The target was the iron donor protein CyaY from Candidatus Paracaedibacteraceae.

Target sequence: MTNIRALARQTLHLIAIFIEENVPEVEVEPGEEDVLIIDSHDQNFLLNYHGVTQQIWYSSAMSGAHHFALAEDGVWHCTRSKNTLDDVLSKELSHLCQRDVIIPNA

Starting nanobody, numbered sequentially along the chain: QVQLVESGGGLVQPGGSLRLSCAASRSFTDASDNGWYRQAPGKERESVASHFGEGTTLYADSVKGRFTISRDNAKNTVYLQMNSLKPEDTAVYYCTTINLRTHEYSWGQGTQVTVSS

The predicted pose of the binder on its target:
Amino acid sequence: MTNIRALARQTLHLIAIFIEENVPEVEVEPGEEDVLIIDSHDQNFLLNYHGVTQQIWYSSAMSGAHHFALAEDGVWHCTRSKNTLDDVLSKELSHLCQRDVIIPNA
Amino acid sequence: QVQLVESGGGLVQPGGSLRLSCAASRSFTDASDNGWYRQAPGKERESVASHFGEGTTLYADSVKGRFTISRDNAKNTVYLQMNSLKPEDTAVYYCTTINLRTHEYSWGQGTQVTVSS
């Protein structure tokens, strides 16, 4: 049985590491376990693992709520669109930073 | 901030074994997650193994069955046991500690592993 929570935490860790190393325009803020908080211009962008649904939930100050489920290909896909977590976050970070910012595939 | 020091790297023949150690300057907690990443010349850094605070582990497909991550909380040390080494395992290996609750994260400076005849 795959441990979905562990895979979600790994994804959040890779995003946090990428932002700390490459995206000085935004800040990673302290949160709770399984929660990644990104702060830009007094707006919060929150990623959390939701245990009941086994999904990563993204609450964006720009675009609202997104729910991502882990697919068989190992990629987090939005439940309501064809977008991936990497795509959505990359587009929004690029807008916030006014330059290309591409989250690497975990 | 937490300081991490890797050791145990070196030159080894294919099929050999190495054990990497990562000593931390502060105690790990149940919210501390640890990992080993590696970066080969000309490639991006990649995750190798993860040890989460509650004890769950994850491995990259390329190392499953050959590598084992472990954590000794009494010694503030994370280990990577590497068996059946292959030339493609050649890289600088970095350990990490991450606590999203407290916004603490650190990398070590890396230890070189070279697998060559």
């Amino acid at each position: 049985m795959t441990n979905i929570r562990a895979l979600a935490r790994q994804t959040l860790h890779l995003i946090a590491i990428f932002i700390e190393e490459n995206v000085p325009e935004v800040e990673v803020e302290p949160g709770e376990e399984d929660v990644l908080i990104i702060d830009s211009h007094d707006q919060n962008f929150l990623l959390n693992y939701h245990g009941v649904t086994q999904q990563i939930w993204y609450s964006s100050a720009m675009s609202g709520a997104h729910h991502f489920a882990l697919a068989e290909d190992g990629v987090w896909h939005c439940t309501r669109s064809k977008n991936t977590l990497d795509d959505v976050l990359s587009k929004e970070l690029s807008h916030l930073c006014q330059r290309d910012v591409i989250i690497p595939n975990a | 901030q937490v300081q991490l020091v890797e050791s145990g790297g070196g030159l080894v023949q294919p099929g050999g074994s190495l054990r990497l150690s990562c000593a931390a300057s502060r105690s790990f907690t149940d919210a501390s997650d640890n990992g080993w990443y590696r970066q080969a010349p000309g490639k991006e850094r990649e995750s190798v193994a993860s040890h989460f605070g509650e004890g769950t582990t994850l491995y990259a497909d390329s190392v499953k069955g050959r590598f084992t991550i472990s954590r000794d909380n009494a010694k503030n040390t994370v280990y990577l046991q590497m068996n059946s080494l292959k030339p493609e395992d050649t890289a600088v290996y970095y350990c990490t500690t991450i606590n999203l609750r407290t916004h603490e994260y650190s990398w070590g400076q890396g230890t070189q592993v070279t697998v060559s005849s």

All structures and binding changes described here are a computational model's predictions, not experimental observations.

The first mutant of the nanobody combined Asp33→Pro + Ile98→Ala + Tyr105→Arg, in CDR1 and CDR3, and was inferior to the starting design by the score. Neither could be placed reliably on the target, so contacts offered no explanation. The starting design remained the template, the best design so far, on which each mutant was built.

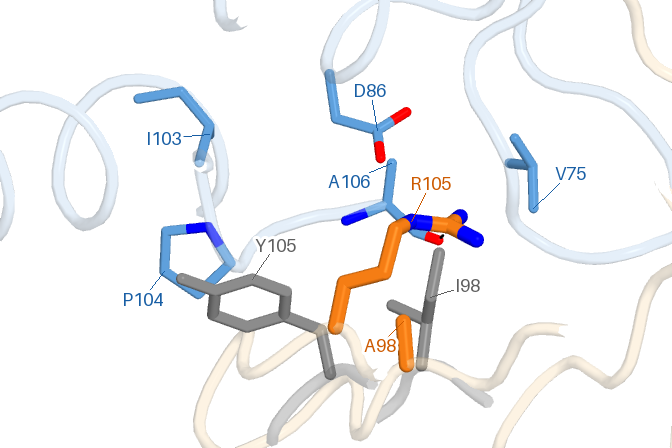
Tyr105→Arg and Ile98→Ala near target Val75, Asp86 and Pro104, with the old binder laid onto the new pose, old side chains gray, new ones orange and target residues blue. These views use one predicted model apiece and draw its polar contacts as dashes; the discussion ignores those that don't recur across predictions.

With Ser50→Phe + Leu100→Phe + Tyr105→Arg, spanning CDR2 and CDR3, predicted affinity decreased. The binding mode stayed uncertain, leaving the loss unexplained.

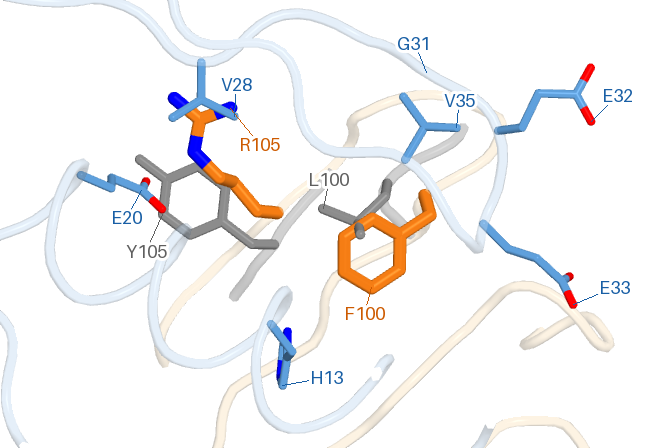
Leu100→Phe and Tyr105→Arg with target His13, Glu20, Val28 and Glu32.

Thr96→Tyr, at the base of CDR3, was far superior by the score and became the template. A well-defined complex emerged, in which the tyrosine lay against Leu14 and Ile17 on a target helix. The large ring probably covered a hydrophobic patch that threonine was too short to reach.

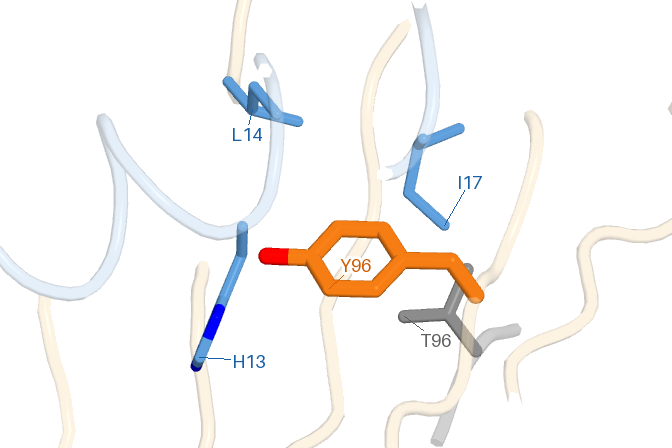
Thr96→Tyr with target His13, Leu14 and Ile17.

Predicted affinity increased with Gly53→Ser + Leu100→Arg + His103→Lys, and all three edits were carried forward. In CDR3, His103 had packed against and hydrogen-bonded to target Glu29; lysine formed a salt bridge with it, touched target Pro30 and hydrogen-bonded to that proline's backbone. Arg100 only grazed the target's Pro30–Glu32 stretch, where leucine had packed, and Ser53 in CDR2 made no lasting contact. Binder Tyr105 gained target Ile17 and Glu29, while binder Ile98 lost Ile17 and binder Arg101 lost its salt bridge to target Glu32. The lysine's charge pairing was a plausible source of the gain, but no edit was tested alone.

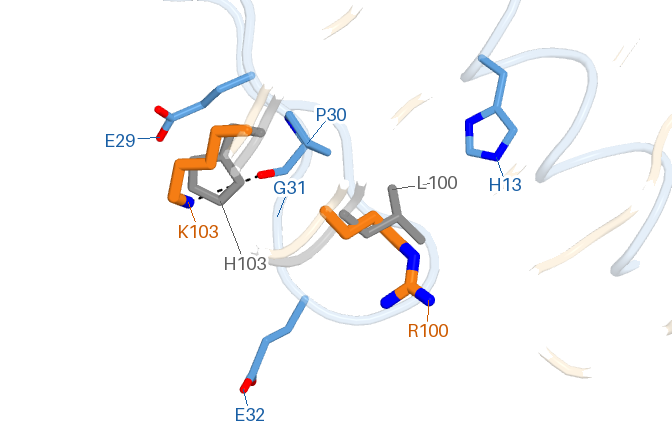
Leu100→Arg and His103→Lys with target Glu29, Pro30, Gly31 and Glu32.

The mutant Phe52→Tyr + Tyr96→Phe + Ile98→Glu was far inferior by the score and had no dependable binding mode. In the template, Phe52 of CDR2 rested on target Ala6, Arg9 and His13, and Ile98 on target His13 and Pro30. Burying a carboxylate at position 98 may have been costly, although adding a hydroxyl at 52 or removing one at 96 could also have mattered.

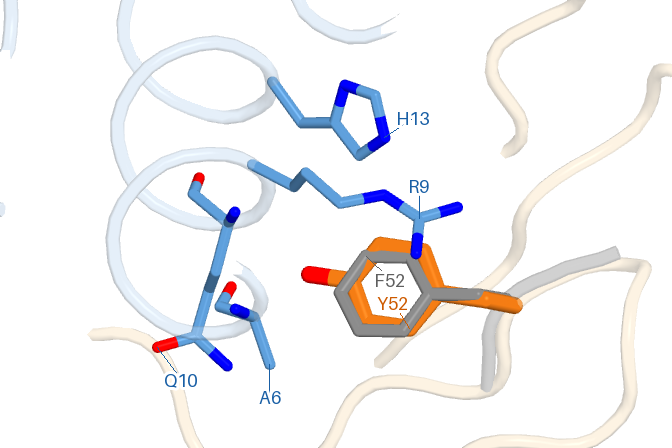
Phe52→Tyr laid onto the template's pose, with target Ala6, Arg9, Gln10 and His13.

The reversion Tyr96→Thr sharply decreased predicted affinity. With the ring gone from target Leu14 and Ile17, the complex became uncertain again. The three edits adopted since the tyrosine's introduction evidently could not substitute for it.

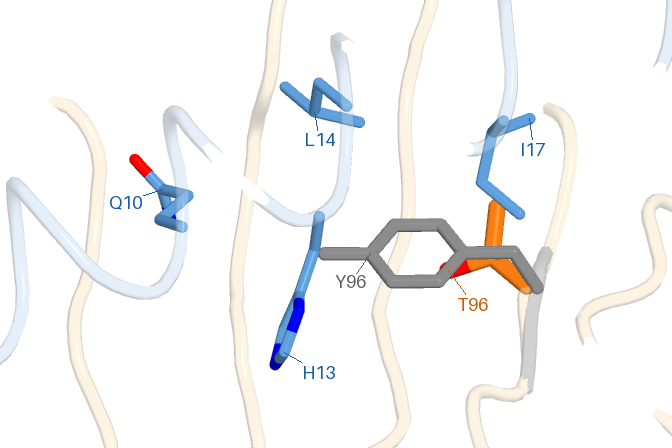
Tyr96→Thr laid onto the template's pose, with target His13, Leu14 and Ile17.

Ser50→Leu + Phe52→Gln + Tyr105→Phe gave a mutant far inferior by the score. The nanobody shifted on the target. Leu50 merely brushed target Ala6 and Gln10, lacking the serine's hydrogen bond to Gln10, and Gln52 traded aromatic packing for a hydrogen bond to target Arg9. Tyr105 had spanned target Ala16, Ile17, Glu20 and Val28–Pro30, whereas phenylalanine kept only Ile17. Binder Ser47 and Lys103 also lost packing, so the damage could not be assigned to one edit.

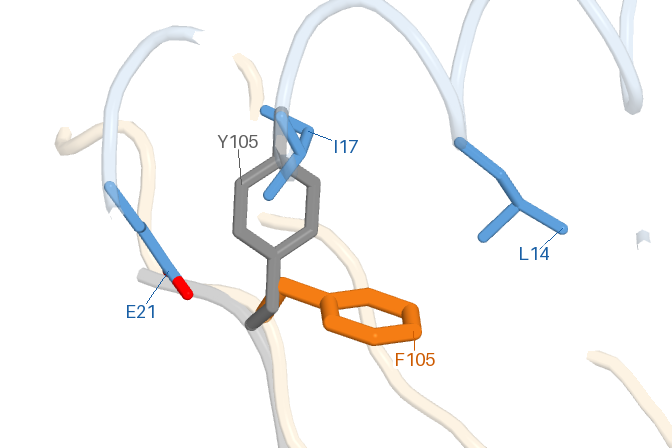
Tyr105→Phe with target Leu14, Ile17 and Glu21, the old binder laid onto the new pose.

Ile98→Val left predicted affinity essentially unchanged and was not adopted. Valine packed on target His13 and Pro30 as isoleucine had, suggesting that the extra carbon was dispensable. Binder Arg100 also came close to the similarly charged target Arg9.

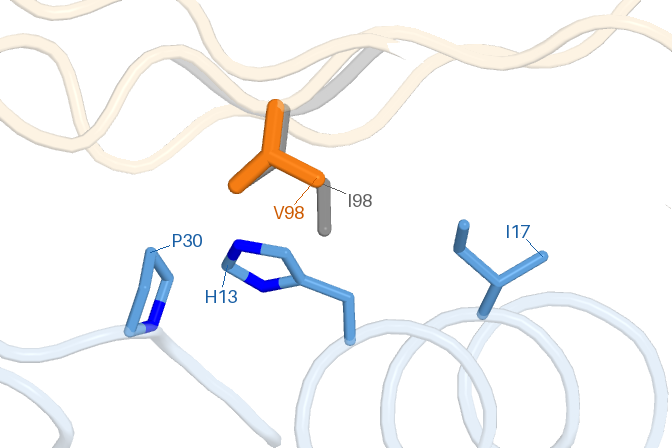
Ile98→Val with target His13, Ile17 and Pro30.

A large decrease in predicted affinity followed the CDR2 edits Ser50→Leu + Phe52→Tyr + Glu54→Asp. No reliable complex was obtained. Leucine could not reproduce the serine's hydrogen bond to target Gln10, and aspartate may have been too short to keep the salt bridge from Glu54 to target Arg9. The added hydroxyl at 52 was another possible cause.

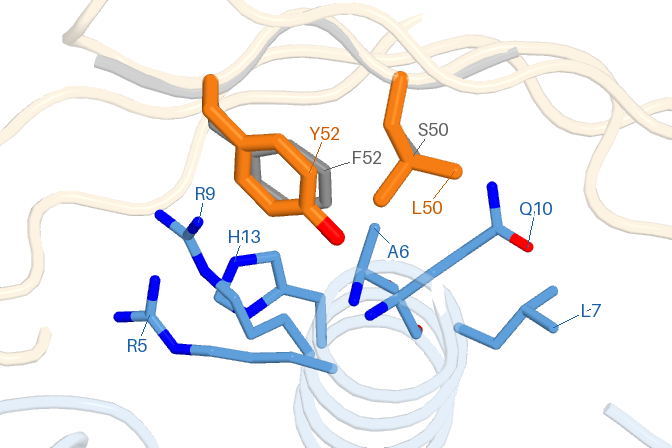
Phe52→Tyr and Ser50→Leu laid onto the template's pose, with target Ala6, Arg9, Gln10 and His13.

By the score, Leu58→Ala + Arg100→Thr + Tyr105→Glu was far inferior, and its placement was uncertain. In the template, Leu58 of CDR2 lay on target Ala6, Leu7 and Gln10, while Arg100 made only marginal contact. Glutamate at 105 may have been the main liability, since it replaced a broadly packed ring with a negative charge between target Glu20 and Glu29.

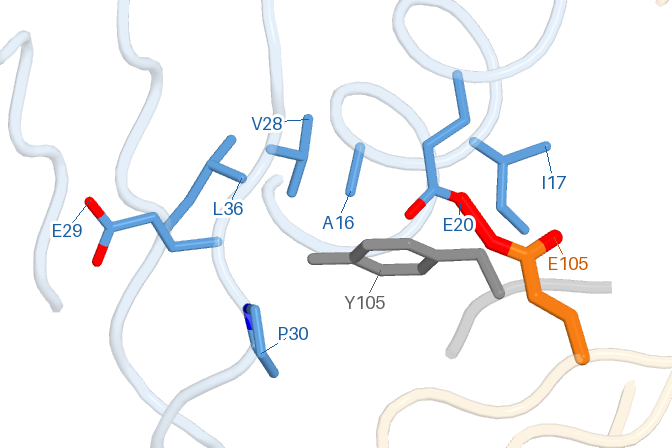
Tyr105→Glu with target Ile17, Glu20, Glu29 and Pro30.

Leu58→Ala + Tyr96→Thr + Arg100→His lowered predicted affinity steeply. The model found no convincing binding mode. Removing Tyr96 from target Leu14 and Ile17 had done the same on its own, so little could be learned about the other two edits.

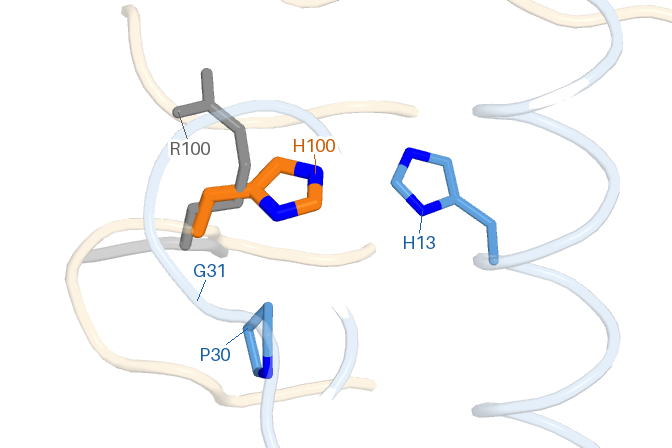
Arg100→His laid onto the template's pose, with target His13, Pro30 and Gly31.

For Phe52→Leu + Tyr96→Phe + Tyr105→Thr, predicted affinity decreased greatly. All three residues had packed along the same target helix, between Ala6 and Glu20, and the mutant could no longer be positioned with confidence. Losing the rings at 52 and 105 probably left much of that surface uncovered; the effect of phenylalanine at 96 could not be separated.

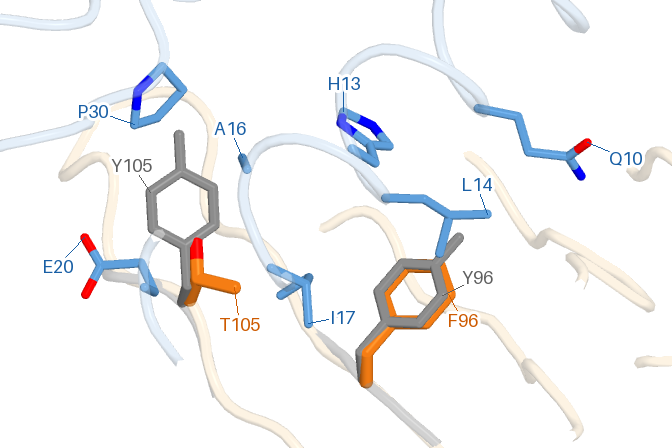
Tyr105→Thr and Tyr96→Phe laid onto the template's pose, with target Leu14, Ile17, Glu20 and Pro30.

The combination Glu54→Asp + Leu58→Ala + Tyr96→Thr was far inferior by the score. The nanobody moved, and Thr96 only skimmed target His13. Asp54 lay near the like-charged target Glu33 instead of pairing with target Arg9. Ala58 retained target Ala6 and hydrogen-bonded through its backbone to target Gln10. Binder Asp33 lost its salt bridge to Arg9 and its packing on His13, and binder Tyr105 lost target Ala16. The missing ring at 96 was probably enough to explain the decline.

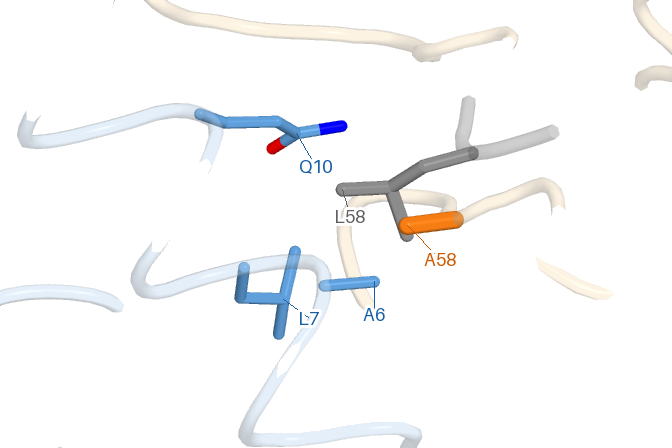
Leu58→Ala with target Ala6, Leu7 and Gln10.

Phe52→Trp + Tyr96→Ser + Tyr105→Phe brought a large decrease in predicted affinity. The binding mode was unresolved. Serine, like threonine, was presumably too small to cover target Leu14 and Ile17, which obscured any effect of the larger ring at 52 or the missing hydroxyl at 105.

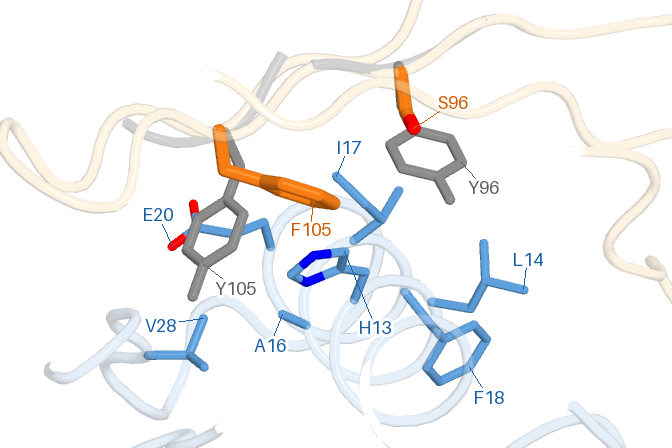
Tyr105→Phe and Tyr96→Ser laid onto the template's pose, with target Leu14, Ala16, Ile17 and Glu20.

The mutant Leu58→Ala + Ile98→Val + Glu104→Met was superior by the score and became the template. Ala58 only grazed target Ala6 and Gln10, Val98 kept target His13 and Pro30, and Met104 in CDR3 lightly touched Pro30, where glutamate had made no stable contact. Binder Ser50 gained packing on Gln10, and Tyr96 exchanged target Leu14 for His13. Binder Arg45 lost target Pro104, and Arg100 again approached target Arg9.

These small changes did not clearly explain the gain. Valine alone had been neutral, which pointed to position 58 or 104; removing a negative charge near the acidic target segment around Glu29 may have helped. The result also suggested that the earlier mutants containing Ala58 had suffered mainly from their other edits.

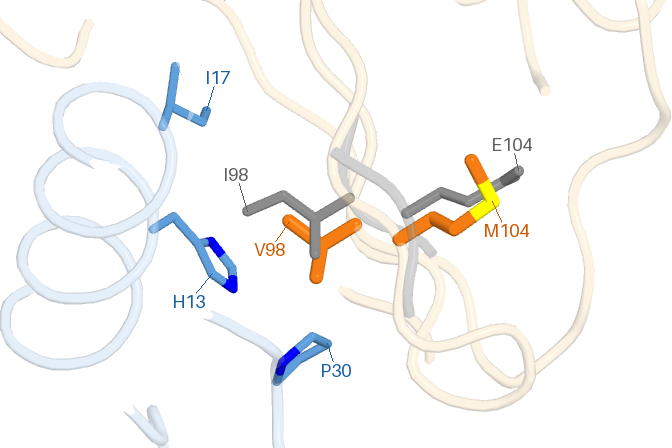
Ile98→Val and Glu104→Met with target His13, Ile17 and Pro30.

Predicted affinity fell steeply with Asp33→Gln + Ser53→Glu + Tyr105→Leu. The complex became uncertain. Asp33 in CDR1 had formed a salt bridge with target Arg9 and a hydrogen bond with target His13, and neutral glutamine could not supply the charge. Leucine probably covered less of the surface between target Ile17 and Pro30 than tyrosine had. Ser53 had scarcely met the target, so its replacement was hard to judge.

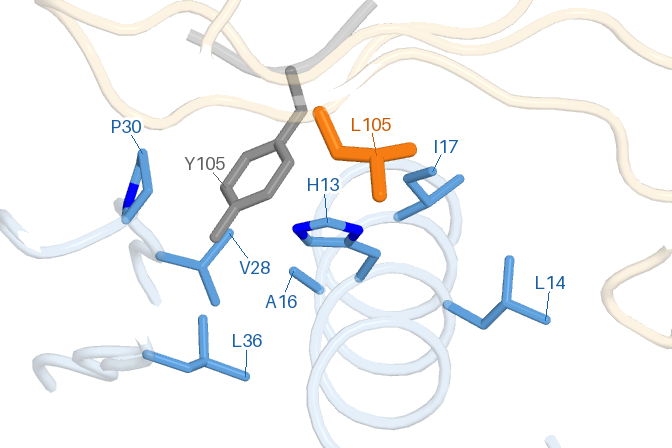
Tyr105→Leu laid onto the template's pose, with target Ala16, Ile17, Val28 and Pro30.

Glu54→Thr + Tyr96→Lys + Tyr105→Asp was far inferior by the score, with no trustworthy placement. It removed a salt bridge partner for target Arg9 and replaced both tyrosines packed on target Ile17 with charged residues. These likely suited the nonpolar surface poorly, and Asp105 may also have been repelled by target Glu29.

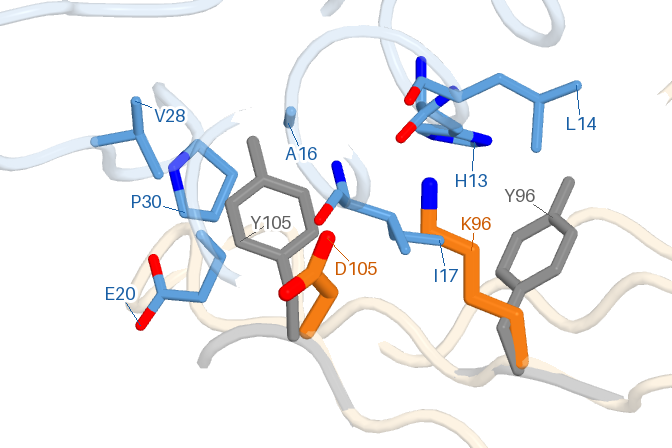
Tyr105→Asp and Tyr96→Lys laid onto the template's pose, with target His13, Ile17, Glu20 and Pro30.

The best design overall carried Gly53→Ser + Leu58→Ala + Thr96→Tyr + Ile98→Val + Leu100→Arg + His103→Lys + Glu104→Met. It was far superior to the start by the score, and its interface was predicted with confidence.

Final sequence: QVQLVESGGGLVQPGGSLRLSCAASRSFTDASDNGWYRQAPGKERESVASHFSEGTTAYADSVKGRFTISRDNAKNTVYLQMNSLKPEDTAVYYCYTVNRRTKMYSWGQGTQVTVSS

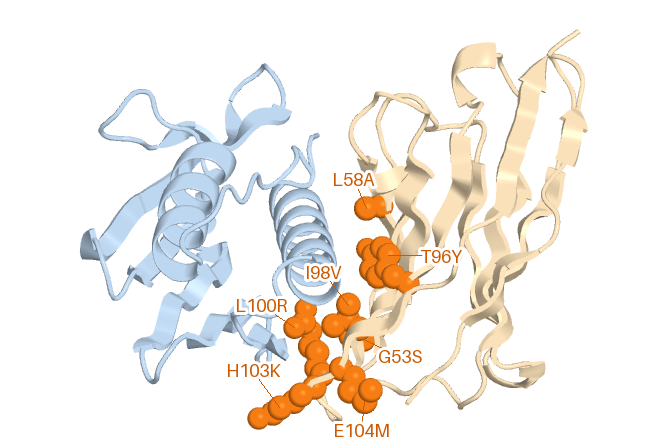
The final complex, with the target pale blue, the binder pale orange and the side chains that differ from the start as orange spheres.

Overall, the predictions favored a binder that covered the target helix from Ala6 to Glu21 and reached across to Val28–Pro30. The clearest requirement was tyrosine at binder position 96, packed on target His13 and Ile17. They also favored Tyr105 between target Ile17 and Pro30, Phe52 on target Ala6, Arg9 and His13, and valine or isoleucine at 98. The preferred polar partners were acidic Asp33 and Glu54 for target Arg9, a small hydrogen-bonding Ser50 for target Gln10, and Lys103 beside target Glu29, though only as a packing contact in the final model. Apart from positions 96 and 98, these preferences rested on combined edits.

Unedited framework residues completed the modelled interface: Tyr37 on target Leu14, Ser47 on Gln10, Trp107 on Ile17, Glu20 and Glu21, Arg45 paired with Glu21, and Glu44 against Pro104 and Asn105. The predictions tolerated alanine at binder position 58 and methionine at 104. They argued against small residues at 96 and, less directly, against charges at 96, 98 or 105, replacing Phe52 or Tyr105, bulk at 50, and weakening the acidic pair around target Arg9.